Student: The target is the NlpC/P60 domain-containing protein from Betaproteobacteria, and the binder is a 66-residue minibinder.
Target sequence: MAETLIARSVTSERSNTQGKECTVGRYLSEAEGWKIVEVAATWEGTPYQMVGARSEKGIVGDCSGTTFKIYTEAGFPYGYRMTADFVAYVTETNRFREIDPATQPMQAGDVLFWTGHMAIFAPFPEGHPKRETGVMKAGKAIQNNMYTAFNAKRNVPYGPYNIATFRGDKYRVFRYFFLPGEAGCK
Starting binder sequence: MAVEFTEDQVEYMAPEFLRYARRSGLTDPEAAARAFLRAGADAQGWTPAELDDATRSFVRLLRRLQ

In silico complex, binder last:
Amino acid sequence: MAETLIARSVTSERSNTQGKECTVGRYLSEAEGWKIVEVAATWEGTPYQMVGARSEKGIVGDCSGTTFKIYTEAGFPYGYRMTADFVAYVTETNRFREIDPATQPMQAGDVLFWTGHMAIFAPFPEGHPKRETGVMKAGKAIQNNMYTAFNAKRNVPYGPYNIATFRGDKYRVFRYFFLPGEAGCK
Amino acid sequence: MAVEFTEDQVEYMAPEFLRYARRSGLTDPEAAARAFLRAGADAQGWTPAELDDATRSFVRLLRRLQ
């Protein structure tokens, strides 16, 4: 009786894995993406400095290092890569998957990737305090929709900015992907 | 089609490029820039000639900013 109860208790803890595994992987959810954006907001004011993975909230950071640290702090770690290595990394590891916005809407937390720069997509809803810049261009309000480390030359710190007024060239979109068998793949 | 960057675009790319160039050991700025820009070439739809144009534009503007 006691031995059977002990064995059932131990077996019960180990046997409850079927409902927590995912066999094909999964994308980061919208709610998880907003957690990343919330962490990005805590980095506001961080001065720009090219230190990569040694980026540190409130002290120094660059575009790839802040993104890496923010993702890690939010609970979605990956291997640090500067922008030049990022596409190869995601191709080799499937740690992120590319999103085609024409067929799959962008979501909060997505990595925006240009040659030489990256940012975190932040589609602030109407009324959100970070959304409005107070700037008008061609009769339209310019609204913040990303977080990034801006650049050292202008001493403009980590913060929310508008994609289109920042870079006019094409960007790619990458979404964090939980691999099959990972603890977060539920 | 000729590919030209703006000064702002090059300014935003420059810190990552300089780190890349230092790591790569490439001493020719055009060679380093071409290798750096290759990562984005497919997304932009550039032919090899357009990548060459982009490389020359990037190096020209980078020199003006430094």
């Amino acid at each position: 009786m006691a031995e059977t109860l002990i064995a059932r208790s131990v077996t019960s803890e180990r046997s409850n894995t079927q409902g927590k595994e995912c066999t094909v992987g999964r994308y980061l959810s919208e709610a998880e993406g907003w957690k990343i954006v919330e962490v990005a907001a805590t980095w506001e004011g961080t001065p720009y400095q090219m230190v990569g993975a040694r980026s540190e909230k409130g002290i120094v950071g660059d575009c790839s290092g802040t993104t890496f640290k923010i993702y890690t702090e939010a609970g979605f770690p990956y291997g640090y890569r500067m922008t030049a290595d990022f596409v190869a990394y995601v191709t080799e590891t499937n740690r992120f998957r590319e999103i085609d916005p024409a067929t799959q809407p962008m979501q909060a937390g997505d990595v925006l990737f240009w040659t030489g720069h990256m940012a975190i997509f932040a589609p602030f809803p109407e009324g959100h305090p970070k959304r409005e810049t107070g700037v008008m261009k061609a009769g339209k309000a310019i609204q913040n929709n990303m977080y990034t480390a801006f650049n050292a030359k202008r001493n403009v710190p980590y913060g929310p900015y508008n994609i289109a007024t920042f870079r006019g060239d094409k960007y790619r979109v990458f979404r964090y992907f939980f691999l099959p068998g990972e603890a977060g793949c539920k | 089609m000729a590919v030209e960057f703006t000064e702002d675009q090059v300014e935003y790319m420059a810190p990552e490029f300089l780190r890349y160039a230092r790591r790569s050991g490439l001493t020719d700025p055009e060679a380093a820039a071409r290798a750096f820009l290759r990562a984005g070439a497919d997304a932009q739809g550039w032919t090899p000639a357009e990548l060459d144009d982009a490389t020359r534009s990037f190096v020209r503007l980078l020199r003006r900013l430094q």

Tutor: The structures and binding outcomes discussed here are all computed, not measured.

Student: The first edit is Y12N, in the binder's helix 1. What does the tyrosine touch, and what does asparagine do?

Tutor: Y12 lies against the target's F150, N151, F166 and R167, with no hydrogen bond. The mutant scores far above the parent sequence, so N12 is carried forward. Its side chain hydrogen-bonds to target H117 and R167 and to the backbone of F150, while still resting against H117 and F166. The likely reason is that this spot offers polar partners that a small amide can use and the bulky ring leaves unused.

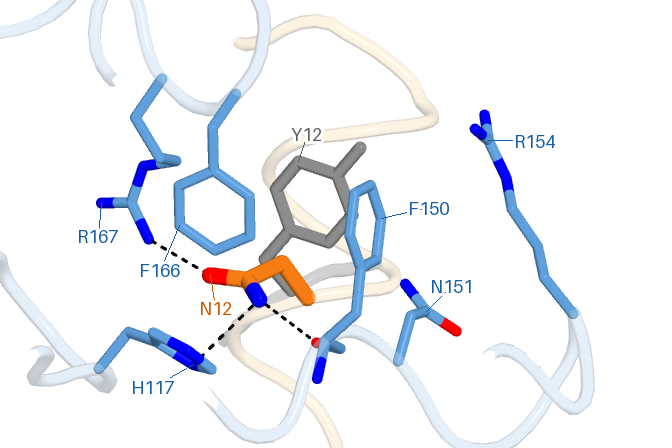
Y12N, with the old tyrosine in gray, the new asparagine in orange and target residues H117, F150, N151, R154, F166 and R167 in blue. Each close-up shows one of several predicted models, with close polar atoms joined by dashes; the discussion ignores those that don't recur across predictions.

Student: Next is E16D, one turn further along helix 1. The glutamate looks busy: it hydrogen-bonds to target S64 and T83, including T83's backbone, and touches M50, C63, M82, T83 and G116. It also sits near D62, which has the same charge. What does the shorter acid do?

Tutor: By the score, the mutant is level with the parent sequence, and E16 stays. D16 keeps a hydrogen bond to T83 and contact with T83 and G116, but loses the rest. A possible reason the score holds is that the shorter acid no longer crowds D62, offsetting the lost contacts.

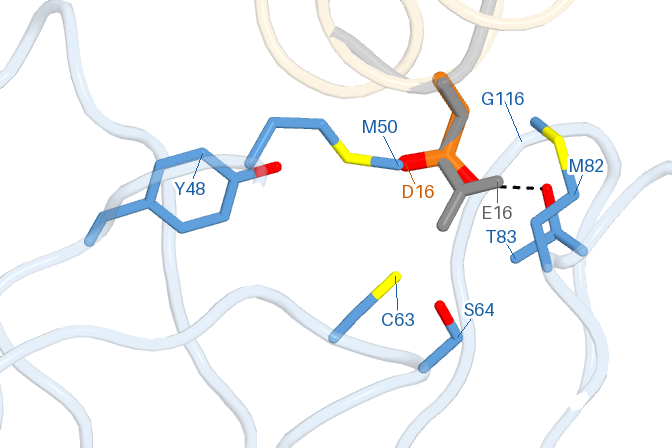
E16D, shown with target residues Y48, M50, C63, S64, M82, T83 and G116.

Student: Then N12W, which puts a large aromatic at position 12, where N12 now bonds to H117, R167 and the backbone of F150.

Tutor: Predicted binding is weaker, and N12 stays. W12 rests against F166 and R167 but makes none of asparagine's hydrogen bonds. Elsewhere, A41 gains contact with target F113 and W114, while A43 and Q44 lose theirs with R172 and K170. As with the original tyrosine, the probable cost is a ring's surface contact in place of polar bonds.

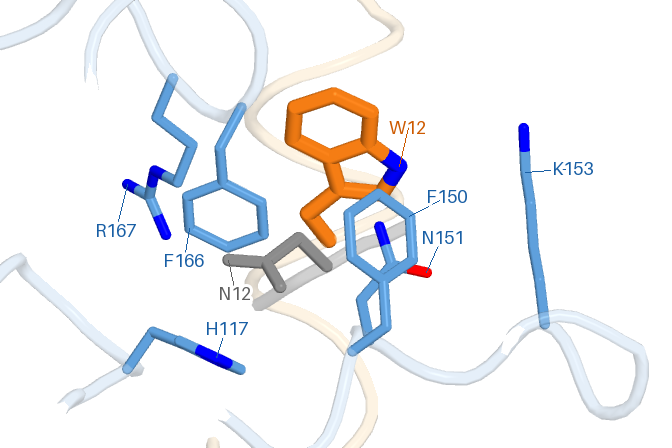
N12W, shown with target residues H117, F150, N151, K153, F166 and R167.

Student: Back to position 16 for E16R. Arginine reverses the charge beside D62 and replaces the side chain that bonds to S64 and T83.

Tutor: The mutant is far inferior by the score, so E16 remains. The model doesn't settle on a reliable placement for this binder, so there are no new contacts to read. A plausible reason is that a long, positively charged side chain doesn't suit a site where both acids, glutamate and aspartate, are accepted, even with D62 close by.

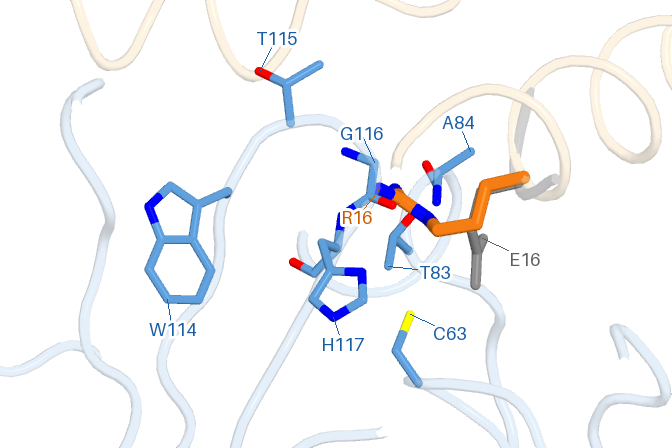
E16R, with the variant laid onto the earlier design's pose and target residues C63, T83, A84, W114, T115, G116 and H117 drawn.

Student: Q44L moves to the loop between helices 2 and 3. Q44 touches K170 on the target and hydrogen-bonds to its backbone. What does a greasy side chain do there?

Tutor: The score barely moves, and Q44 is kept. L44 still rests against K170 but gives up the hydrogen bond. Perhaps leucine's extra hydrophobic surface makes up for that loss, without adding anything beyond it.

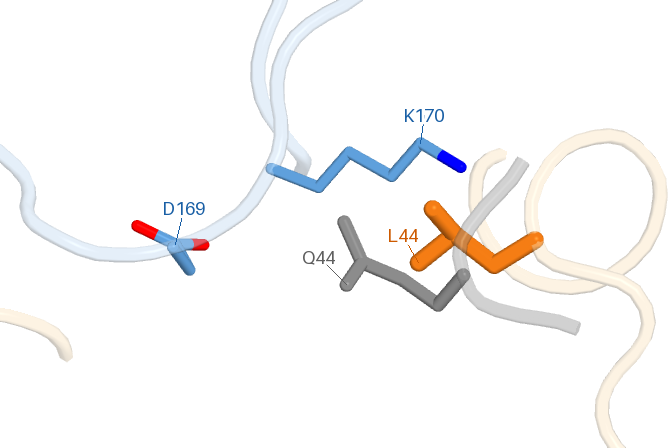
Q44L, shown with target residues D169 and K170.

Student: L65R is near the binder's C-terminus, in helix 3. L65 makes only slight contact with target K153. Does arginine matter there?

Tutor: Hardly: the mutant and the parent sequence come out even, and L65 stays. R65 has no lasting contact with the target. The position seems to lie too far out on the edge for its side chain to count for much.

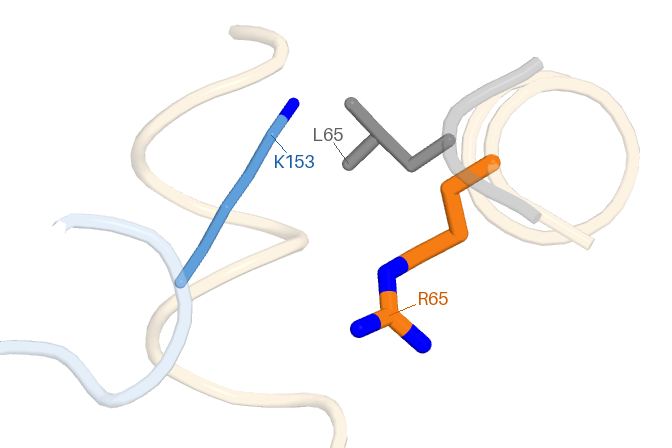
L65R, shown with target residue K153.

Student: E11R is in helix 1. E11 forms a salt bridge with target R154 and lies against N151 and K153. What follows from swapping the charge?

Tutor: The modelled interface deteriorates badly, and E11 is retained. R11 only grazes N151 and K153, and the salt bridge is gone. The natural inference is charge: an acid suits a patch holding K153 and R154, whereas arginine is repelled by it.

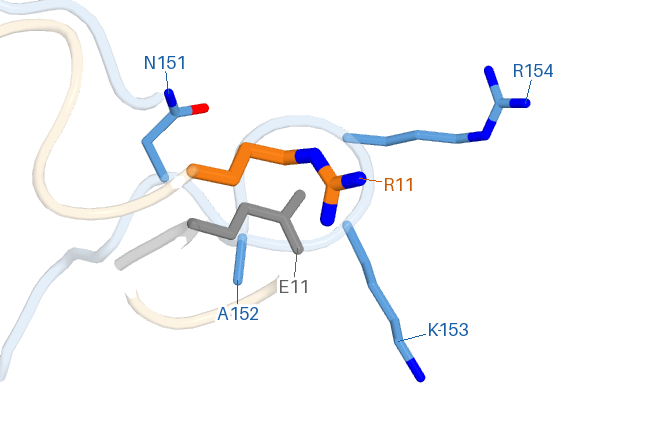
E11R, shown with target residues N151, A152, K153 and R154.

Student: Q9F is also in helix 1, where Q9 hydrogen-bonds to target D169. Could an aromatic ring do as well?

Tutor: No, predicted binding is much weaker, and Q9 stays. The mutant has no dependable modelled placement, so its contacts can't be listed. One likely factor is that phenylalanine's side chain can't hydrogen-bond to D169.

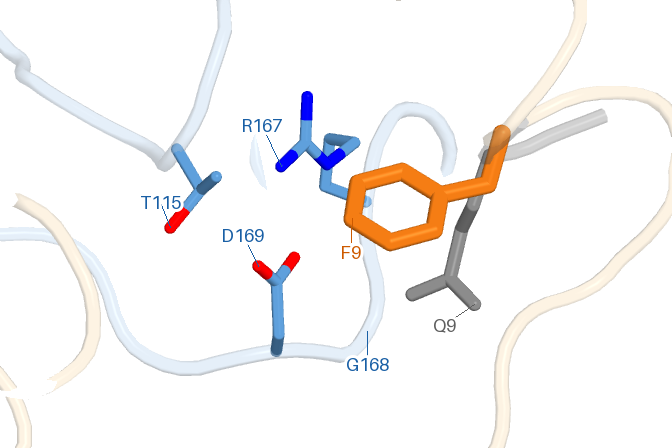
Q9F, shown with target residues T115, R167, G168 and D169.

Student: R19M is further along helix 1. In the current parent sequence, R19 lies against target M50 and M82. What does methionine do?

Tutor: The mutant scores above the parent sequence, and M19 is carried forward. It touches the same two residues, M50 and M82, and A39 in helix 2 now also meets A84. Since the local contacts are unchanged, the gain probably comes from character: an uncharged, hydrophobic side chain is better matched to two methionines than a charged one.

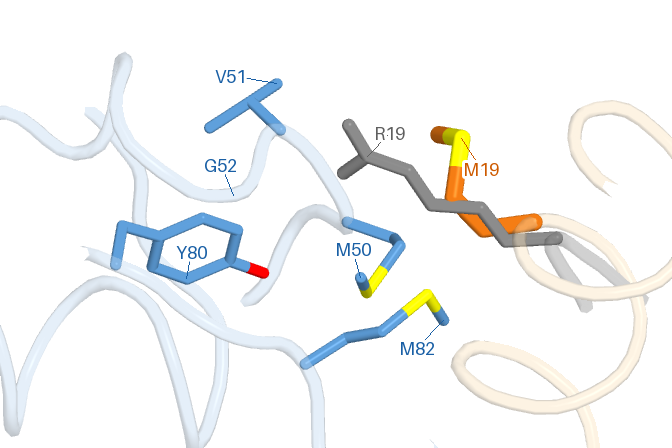
R19M, shown with target residues M50, V51, G52, Y80 and M82.

Student: Now position 44 again, with Q44V on top of N12 and M19. In this parent sequence, Q44 makes only light contact with target K170 and R172.

Tutor: This mutant is superior by the score, and V44 joins the parent sequence. Valine rests against R172, and its backbone hydrogen-bonds to K170. Nearby, Q9 touches D169, A41 touches Y171 and D42's backbone bonds to T115, though M13 loses G116. Leucine gave no such gain, albeit in an earlier parent sequence, so a compact hydrophobic side chain may suit the loop better than a longer one.

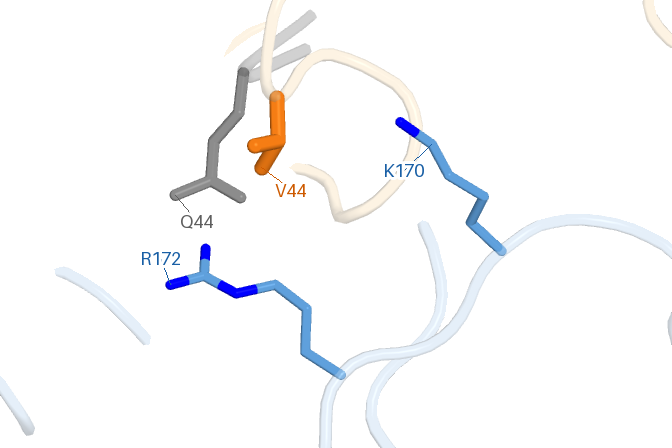
Q44V, shown with target residues K170 and R172.

Student: F36Q is in helix 2. F36 lies against target A84 and G116. Does a polar side chain work there?

Tutor: Predicted binding is far weaker, so F36 stays. Q36 just brushes A84, and the whole binder shifts on the target. N12 loses its bond to R167 and its contact with F166; Q9 gains a bond to the backbone of F166, and V3 touches D169. Glutamine probably can't replace the hydrophobic surface that phenylalanine lays over A84 and G116.

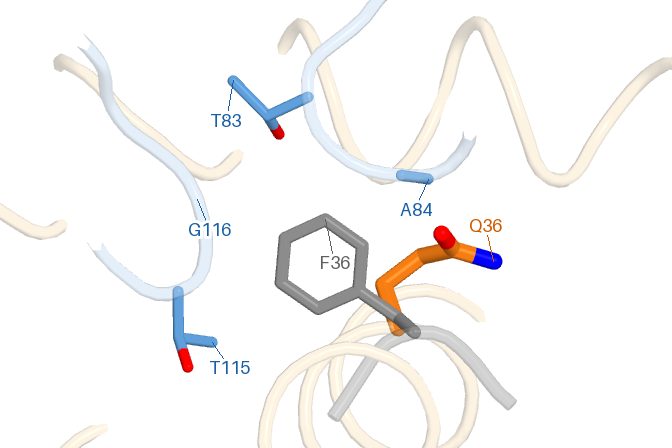
F36Q, shown with target residues T83, A84, T115 and G116.

Student: G40A adds a single methyl group in the loop after helix 2. G40 makes only faint contact with target F113 and T115.

Tutor: Small as it is, the edit leaves the mutant far below the parent sequence, and G40 is kept. A40 does rest against T115, and E11 gains N151, but Q9 loses R167 and D169, and M13 loses R167. The added methyl may be enough to push a tightly placed loop out of position.

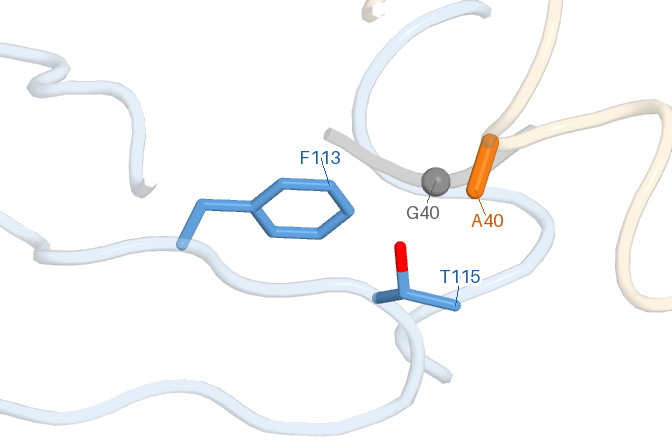
G40A, shown with target residues F113 and T115.

Student: D8S is near the start of helix 1. In the starting design, D8 forms a salt bridge with target R154. Does it still?

Tutor: Not in the current parent sequence, where D8 has no lasting contact with the target. The score is essentially unchanged, and D8 stays. S8 makes no lasting contact either, though Q9 loses its touch on D169. With nothing held by the aspartate, there is probably little for serine to lose.

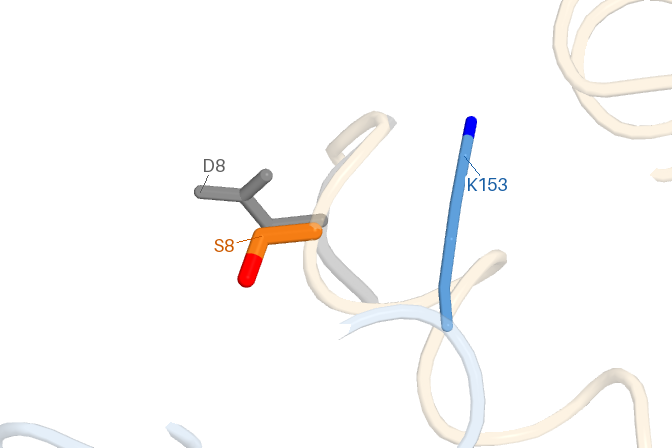
D8S, shown with target residue K153.

Student: Y20F, in helix 1, removes only a hydroxyl. Y20 lies against target M82 and A84.

Tutor: The two score alike, and Y20 is kept. F20 rests against the same M82 and A84. The ring seems to do the work here, since the hydroxyl forms no hydrogen bond with the target in the model.

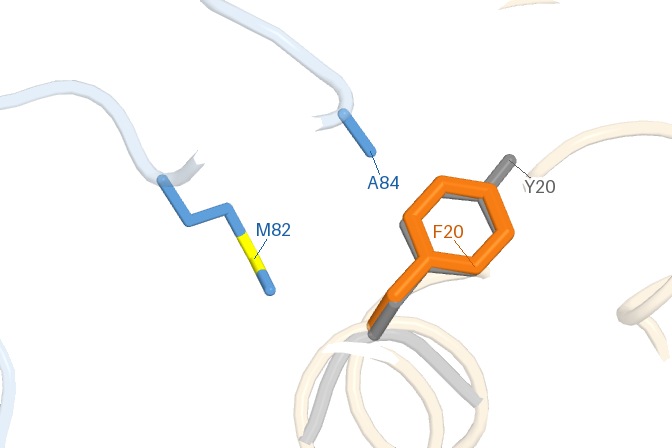
Y20F, shown with target residues M82 and A84.

Student: A41W is in the loop next to G40. A41 touches target F113, W114, Y171 and R172, and its backbone hydrogen-bonds to T115. Would tryptophan add to that?

Tutor: It takes away far more than it adds: the mutant is far inferior by the score, and A41 stays. W41 hydrogen-bonds to T115 through its side chain and touches T115 and K170, but all four of alanine's packing partners are lost. D42 also loses its bonds to T115, and Q9 its contact with D169. Tryptophan is probably too big for the space alanine fills.

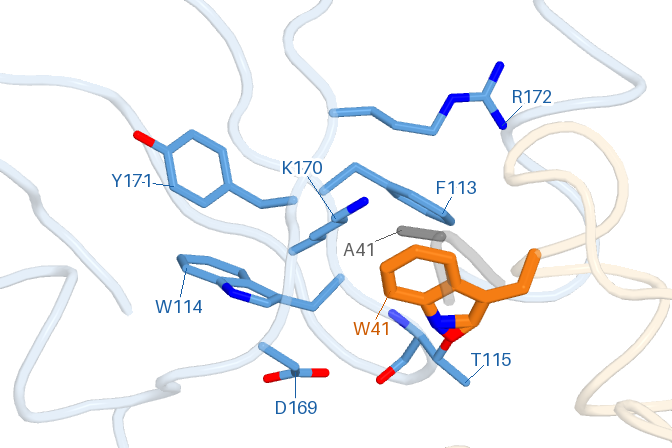
A41W, shown with target residues F113, W114, T115, D169, K170, Y171 and R172.

Student: P15K returns to helix 1, where P15 lies against target Y48 and M50. What does lysine do there?

Tutor: The mutant scores below the parent sequence, so P15 stays. K15 keeps M50 but loses Y48, and the binder shifts: Q9 loses R167 and D169, and E11 loses K153, while V3 and F5 pick up contacts with the loop at R167 to D169. A charged lysine is likely a poorer partner for Y48 and M50 than a compact, nonpolar proline.

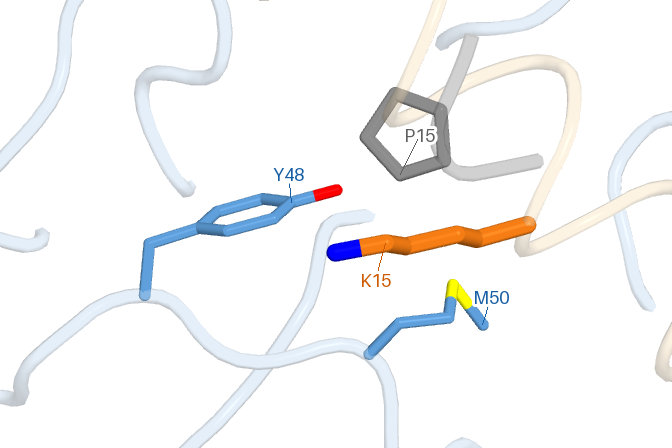
P15K, shown with target residues Y48 and M50.

Student: So which design comes out on top?

Tutor: The one carrying Y12N, R19M and Q44V, which scores far above the starting design.
Final binder sequence: MAVEFTEDQVENMAPEFLMYARRSGLTDPEAAARAFLRAGADAVGWTPAELDDATRSFVRLLRRLQ

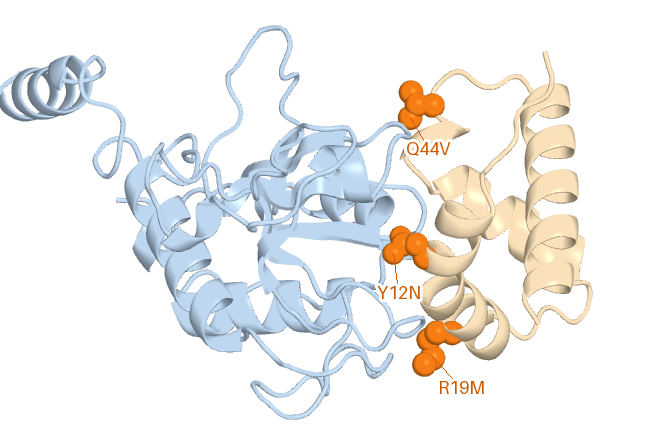
The whole final complex, with the target in pale blue, the binder in pale orange and the side chains that differ from the start as orange spheres.

Student: What does this target want from a binder, then?

Tutor: The predictions favor a helix 1 whose side chains match the target position by position. Position 12 wants a small polar residue that can bond to H117 and R167; both aromatics tried there score lower. Position 16 wants an acid for T83, and either length serves, but arginine does not. Position 11 wants an acid beside K153 and R154, and position 9 a polar side chain near R167 and D169.

Hydrophobic residues suit much of the remaining contact surface: methionine at 19 against M50 and M82, proline at 15 against Y48 and M50, an aromatic ring at 20 against M82 and A84, and phenylalanine at 36 over A84 and G116. In the loop, the model favors glycine at 40, alanine at 41 and valine at 44, so avoid bulk at 41 and even a methyl at 40. Positions 8 and 65 appear tolerant. Most positions saw only one substitution, so these are leanings, not rules, and whether any of these designs really binds is unknown.